Student: The target is an anti-sigma factor antagonist from the PVC group: MKIEVRNESGVAIIKPDGRMDFNALSEFTGALNRSIQEGANKILIDFSSLEYMSSAGIRALMEGMKRLEPRHGVMAFCDLHPQIKELFEVVQLNKIFPIYSSEFEALDALMS

The starting nanobody, numbered sequentially, is: EVQLQESGGGLVQAGGSLRLSCAASGSISSIEMTGWYRQAPGKQREVVAVILENDLTDYVDSVKGRFTISRDNAKNTVYLQMNSLKPEDTAVYYCNVIRDLENLLLEWGKGTLVTVSS

The two are predicted to dock like this:
């Protein structure tokens, strides 16, 4: 799995590419933790190239969100692949997680 | 094959509190996620709170700071503590357990009615 990390106007953007298997989850969690440790307060996860999400992956996202809460940071998500979107909708995590249809919409919300 | 039964619903005045319980007929120790959902008259069922196997929790914005989800694995029971209740919290409350999120293996309780009067 390839992980792109970049910054846009004070938002750390993390874009995993491929499948979130066991090794890839560790790499993703490492990138997320590193951004938080470096002081990122606004984090966007771009899922446009992510083909698979597990329950361990959802746990990692929630752990990251909880780590940001004490410093009033925010995490948002965009571009869920249709199969991942369906899984979120069945359990309604889309009502709890800030999910946007595009990176542009997510950045707009995070910068307002 | 886990059967779920909610209890603790009833009639309460605005500003009051209730504690809901969801008793499971089998072990919940390996459950990936558990949640409370509610369905108001004429509306679709909506998420209220979720709790993961590692006890991380999250809530829909409308209940944050008022509701607390918890569980007791020894009693195979999930709880929802509801404080500062409002008339808009009036609904049938359901619990579920999700044994396998990737394959959508989940089970629902039968529901318990909560009525909040002004």
């Amino acid at each position: 799995m390839k992980i792109e990390v970049r910054n846009e106007s004070g938002v750390a953007i993390i874009k995993p590419d491929g499948r979130m298997d066991f090794n890839a989850l560790s790499e993703f969690t490492g990138a997320l933790n590193r951004s938080i440790q470096e002081g990122a307060n606004k984090i966007l996860i771009d899922f446009s190239s992510l083909e698979y999400m597990s329950s361990a992956g959802i746990r990692a996202l929630m752990e990251g969100m909880k780590r940001l809460e004490p410093r009033h940071g925010v995490m948002a998500f965009c571009d869920l692949h249709p199969q991942i979107k369906e899984l979120f909708e069945v359990v309604q995590l889309n009502k709890i997680f800030p999910i946007y249809s595009s990176e542009f919409e997510a950045l707009d919300a995070l910068m307002s | 094959e886990v059967q779920l039964q909610e209890s603790g619903g009833g009639l309460v005045q605005a500003g009051g509190s209730l504690r809901l319980s969801c008793a499971a007929s089998g072990s919940i120790s390996s459950i990936e996620m558990t949640g409370w959902y509610r369905q108001a008259p004429g509306k679709q069922r909506e998420v209220v709170a979720v709790i993961l196997e590692n006890d991380l929790t999250d809530y829909v914005d409308s209940v944050k700071g008022r509701f607390t989800i918890s569980r007791d694995n020894a009693k195979n029971t999930v709880y929802l503590q509801m404080n500062s209740l409002k008339p808009e919290d009036t609904a049938v409350y359901y619990c579920n357990v999700i044994r396998d999120l990737e394959n959508l293996l989940l089970e629902w309780g039968k529901g318990t009615l909560v009525t909040v009067s002004s």

Tutor: All structures and changes in binding here are predictions, not measurements.

Student: What does the binder mutation L52N do?

Tutor: The modelled interaction gets much weaker. L52, in CDR2, rests against target R59 and M62, and with asparagine the binder has no reliable placement. A polar amide probably suits methionine and the arginine's hydrocarbon stem poorly.

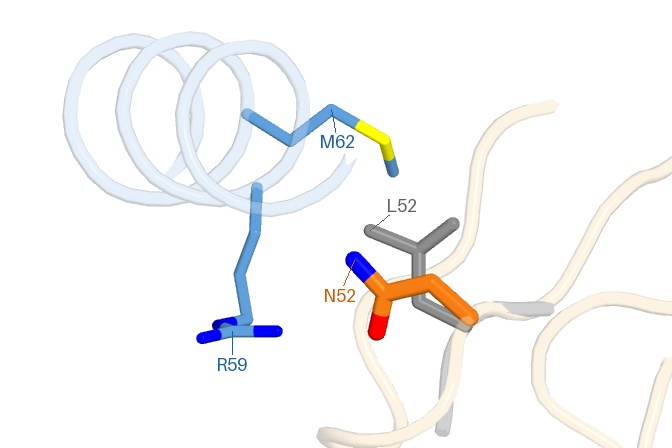
L52N, overlaid on the earlier pose, with the old side chain gray, the new orange, and target R59 and M62 blue. Only one of the repeated predictions is pictured each time, with dashes for its possible hydrogen bonds; the description keeps to bonds found in a majority of the models.

Student: And L56T+L101F+E102R?

Tutor: Predicted binding weakens. In CDR2, T56 keeps target M62 but loses E63. In CDR3, F101 touches the same residues as leucine, while R102 hydrogen-bonds to target Y52 but approaches positively charged R19. Repulsion or lost packing could be responsible, but this mutant cannot separate them.

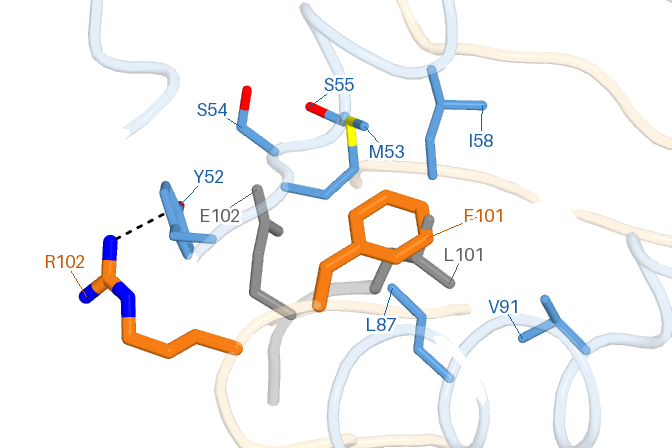
L101F+E102R beside target Y52, S55, I58 and L87.

Student: What about E102F alone?

Tutor: The modelled interaction is about as strong as before. The ring keeps target Y52 and reaches Q83 and L87, but binder L101 loses target S55, perhaps offsetting the gain. E102 stays.

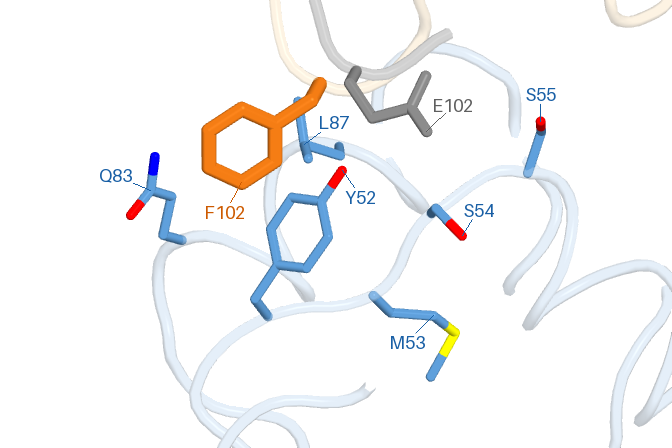
E102F with target Y52, Q83 and L87.

Student: How does N54D+L56Q+D58N fare in CDR2?

Tutor: It weakens the modelled interaction. D54 trades a hydrogen bond to target E63 for a salt bridge with R59. Q56 hydrogen-bonds to the target backbone but leaves M62, and N58 loses the salt bridge to target K66 while picking up M62. The new polar contacts apparently fail to cover the losses, though no single mutation can be blamed.

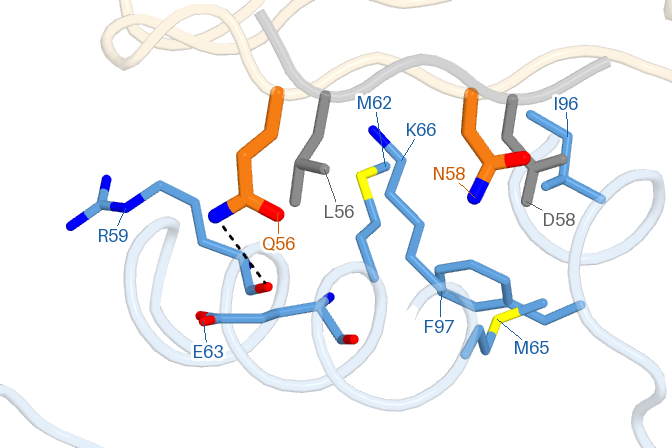
L56Q+D58N among target R59, M62, E63, K66 and I96.

Student: What happens with L101V?

Tutor: Predicted binding hardly moves, so leucine remains. The shorter valine no longer reaches target I58 but still meets S55 and L87, suggesting that a smaller hydrophobic side chain suffices.

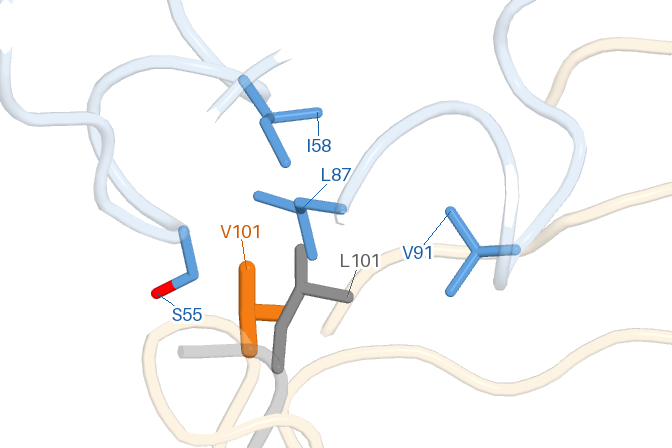
L101V near target S55, I58 and L87.

Student: And D58W?

Tutor: The computed interaction holds steady, and the mutation is not kept. Tryptophan gives up the salt bridge to target K66, retains I96 and adds M62. Nonpolar contact may compensate for the lost charge pair.

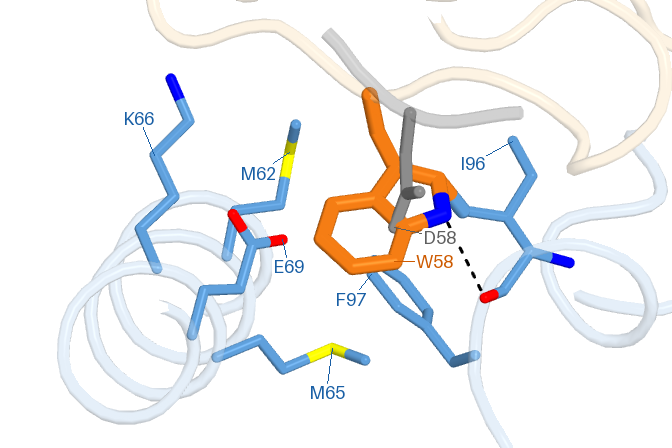
D58W with target M62, K66 and I96.

Student: What does V50S do?

Tutor: It leaves the modelled interaction far weaker. V50, in CDR2, lies against I96 on a target helix, and the serine mutant yields no trustworthy arrangement of the complex. A small hydroxyl side chain likely cannot replace that hydrophobic contact.

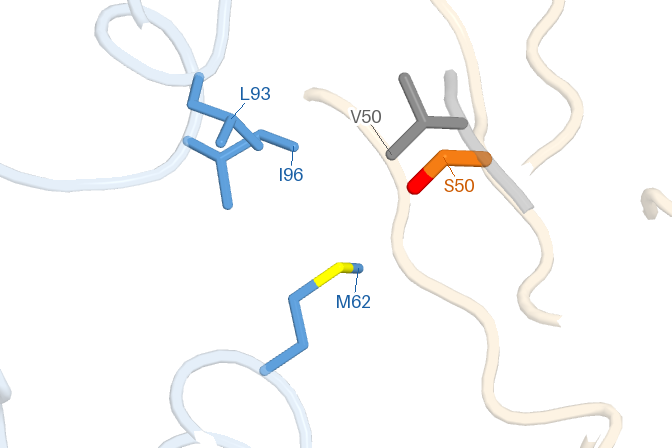
V50S facing target M62, L93 and I96.

Student: How about D58E?

Tutor: Predicted strength is essentially unchanged. Glutamate preserves the contacts with target K66 and I96 and adds M62, but comes near negatively charged E69, which may cancel any benefit. The starting sequence is still the best design so far.

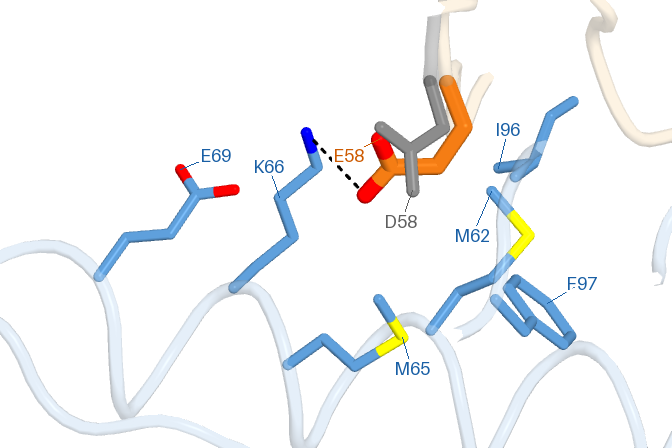
D58E near target M62, K66, E69 and I96.

Student: And E102Y?

Tutor: The modelled interaction stays level, so glutamate is retained. Tyrosine leans on target Y52 as glutamate does, while binder L101 loses target S55 and L87. Neither aromatic replacement seems to offer a net advantage.

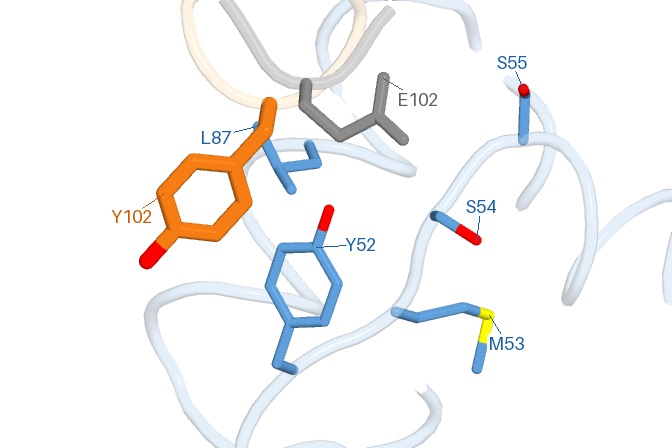
E102Y beside target Y52, S55 and L87.

Student: What comes of L52I?

Tutor: The modelled interaction gets stronger, making this the best design so far. Isoleucine keeps target R59 and M62 and adds I58. Binder M33 gains target L93, and binder E53 gains target S55 and a hydrogen bond to the A56 backbone, although binder N54 leaves target R59. Branching nearer the backbone may seat CDR2 better against this helix.

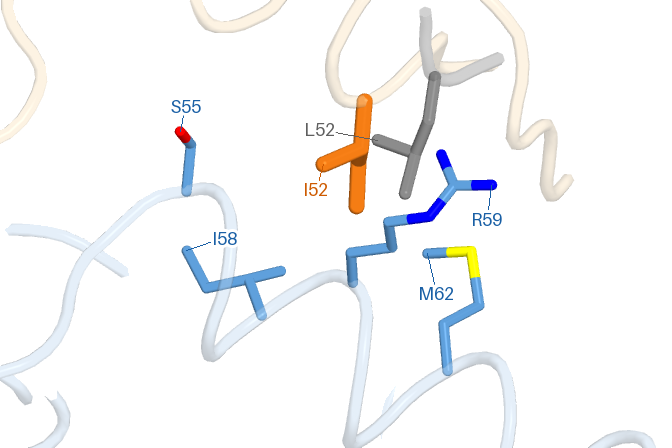
L52I against target S55, I58, R59 and M62.

Student: With I52 in place, what about T34S+D58L+E102D?

Tutor: There is no appreciable change in predicted binding, and none is carried forward. Binder position 34, in CDR1, has no lasting target contact either way. L58 adds target F97 to M62 and I96, and D102 leaves target Y52 to touch S54 and hydrogen-bond with S55. Packing lost by binder E32, M33 and Y37 may balance those gains.

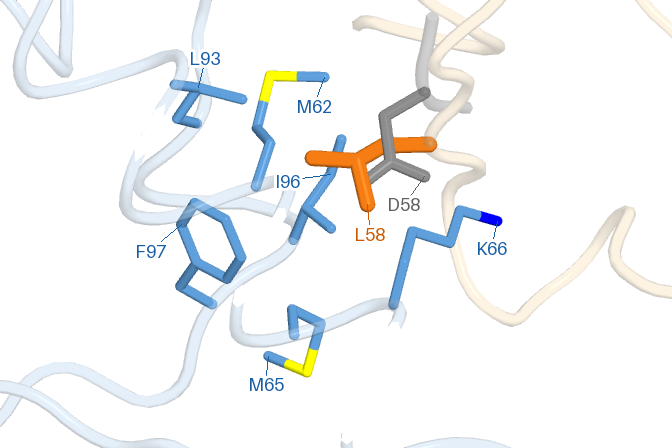
D58L with target M62, I96 and F97.

Student: And L56F?

Tutor: That makes the modelled interaction weaker. Phenylalanine meets target R59, M62, E63 and K66, just as leucine now does, but binder I52 loses target M62 and gains S55. The bulkier ring may nudge its neighbor out of a favorable position.

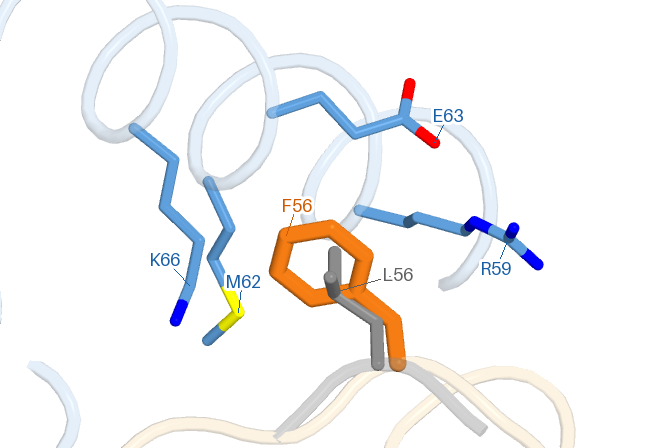
L56F alongside target R59, M62, E63 and K66.

Student: What does D58N do as a single mutation?

Tutor: Predicted binding becomes much weaker. Both side chains touch target M62 and I96, so local contacts do not explain it, and lost charge alone is unconvincing because tryptophan and leucine are tolerated in other mutants. Binder E53 exchanges its hydrogen bonds to target S55 and A56 for a salt bridge with R59, so a shift of the loop may contribute.

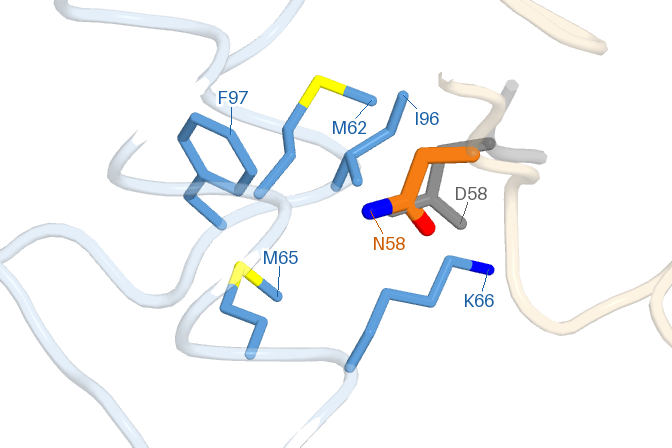
D58N near target M62, K66 and I96.

Student: How does L56V+N103R+L106R turn out?

Tutor: The modelled interaction strengthens, and all three join I52 in the best design so far. V56 keeps target R59, M62 and E63 but releases K66. In CDR3, position 103 still has no consistent partner, and R106 only grazes target V90 and V91, where leucine grazes V90. Binder V50 gains target M62, while binder E53 gains target R59 but loses its bond to A56. Compact valine might let CDR2 settle closer, but its share cannot be separated from that of the arginines.

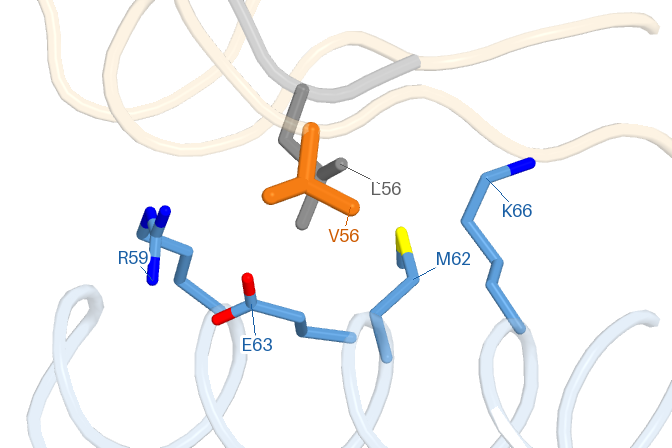
L56V beside target R59, M62, E63 and K66.

Student: What about I31A?

Tutor: It gives a stronger modelled interaction and is kept. Neither side chain at this CDR1 position makes a persistent target contact, but binder E53 regains its hydrogen bond to the backbone of target A56. The effect is presumably indirect, perhaps through how the loops sit together.

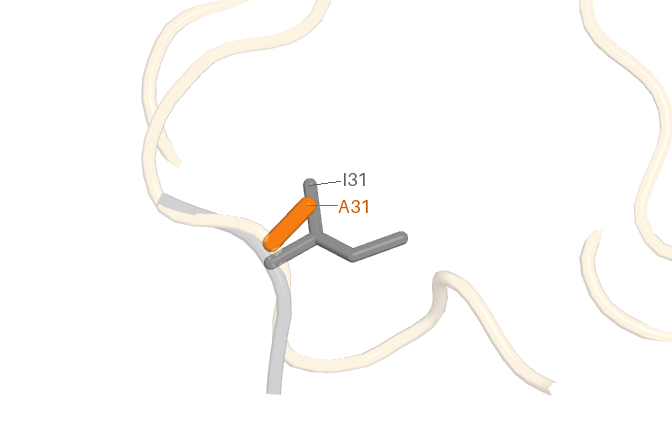
I31A, with no target residue near enough to draw.

Student: And I52L in this background?

Tutor: The computed interaction weakens, so isoleucine stays. Leucine touches the same target residues, I58, R59 and M62, but binder E53 loses its hydrogen bonds to target S55 and A56 and forms a salt bridge with R59. This suggests that isoleucine helps by positioning its neighbor more than by reaching target I58.

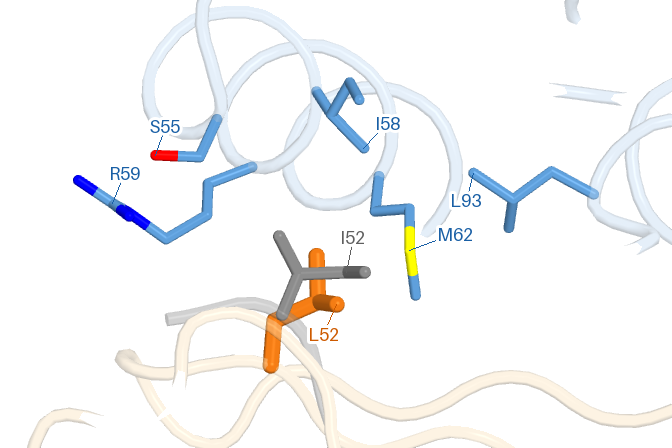
I52L against target S55, I58, R59 and M62.

Student: What happens with L101K?

Tutor: The modelled interaction gets far weaker. Leucine nestles against target S55 and L87, whereas lysine finds no stable contact, and binder E32 and V50 lose target S55 and M62 respectively. A charged side chain is probably costly to bury on this partly hydrophobic patch.

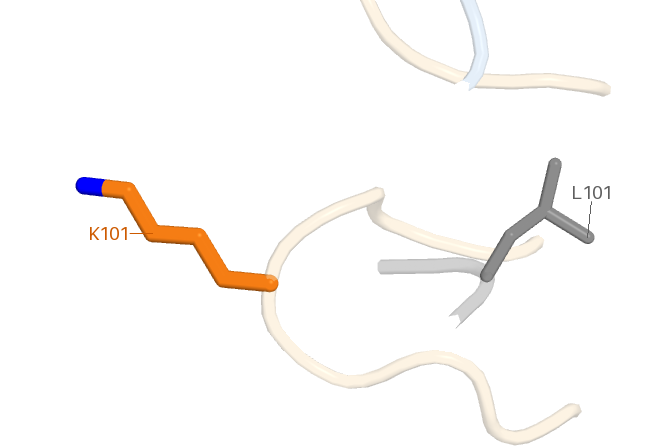
L101K, with the old binder overlaid on the new pose and no target residue near enough to draw.

Student: Which design is best overall?

Tutor: The one carrying I31A+L52I+L56V+N103R+L106R, with a confidently modelled interface and much stronger predicted binding than the start: EVQLQESGGGLVQAGGSLRLSCAASGSISSAEMTGWYRQAPGKQREVVAVIIENDVTDYVDSVKGRFTISRDNAKNTVYLQMNSLKPEDTAVYYCNVIRDLERLLREWGKGTLVTVSS

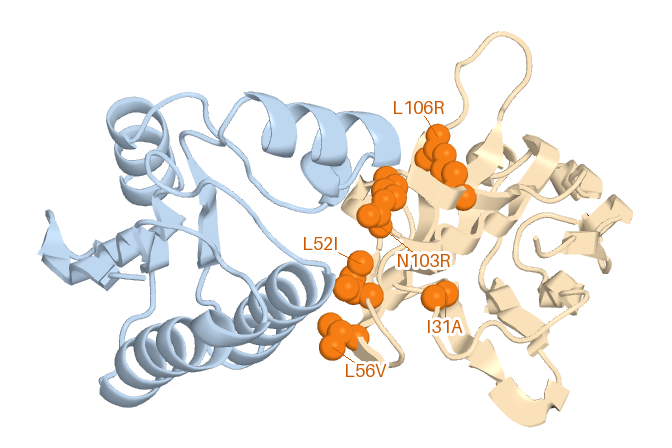
The final complex, with the target pale blue, the binder pale orange and the mutated side chains as orange spheres.

Student: So what does this target want from a binder?

Tutor: The predictions favor modestly sized hydrophobic side chains against its helices: binder V50 on target M62 and I96, binder I52 on target I58, R59 and M62, and leucine or valine at binder 101 on target S55 and L87. They also favor alanine at binder 31 and, as a group, V56, R103 and R106.

Around that core, the best model has binder E53 hydrogen-bonded to target S55 and A56, and binder D55 and K64 paired with target R59 and E69 respectively. Binder M33, I98 and L104 cover the target's V90 and V91 patch, while framework Y37, R45 and V47 hydrogen-bond to target V91 or Q92, though no mutant tests these positions.

Binder positions 58 and 102 accept several replacements without predicted gain. The changes to avoid are serine at 50, asparagine at 52 or 58, bulky phenylalanine at 56 and lysine at 101.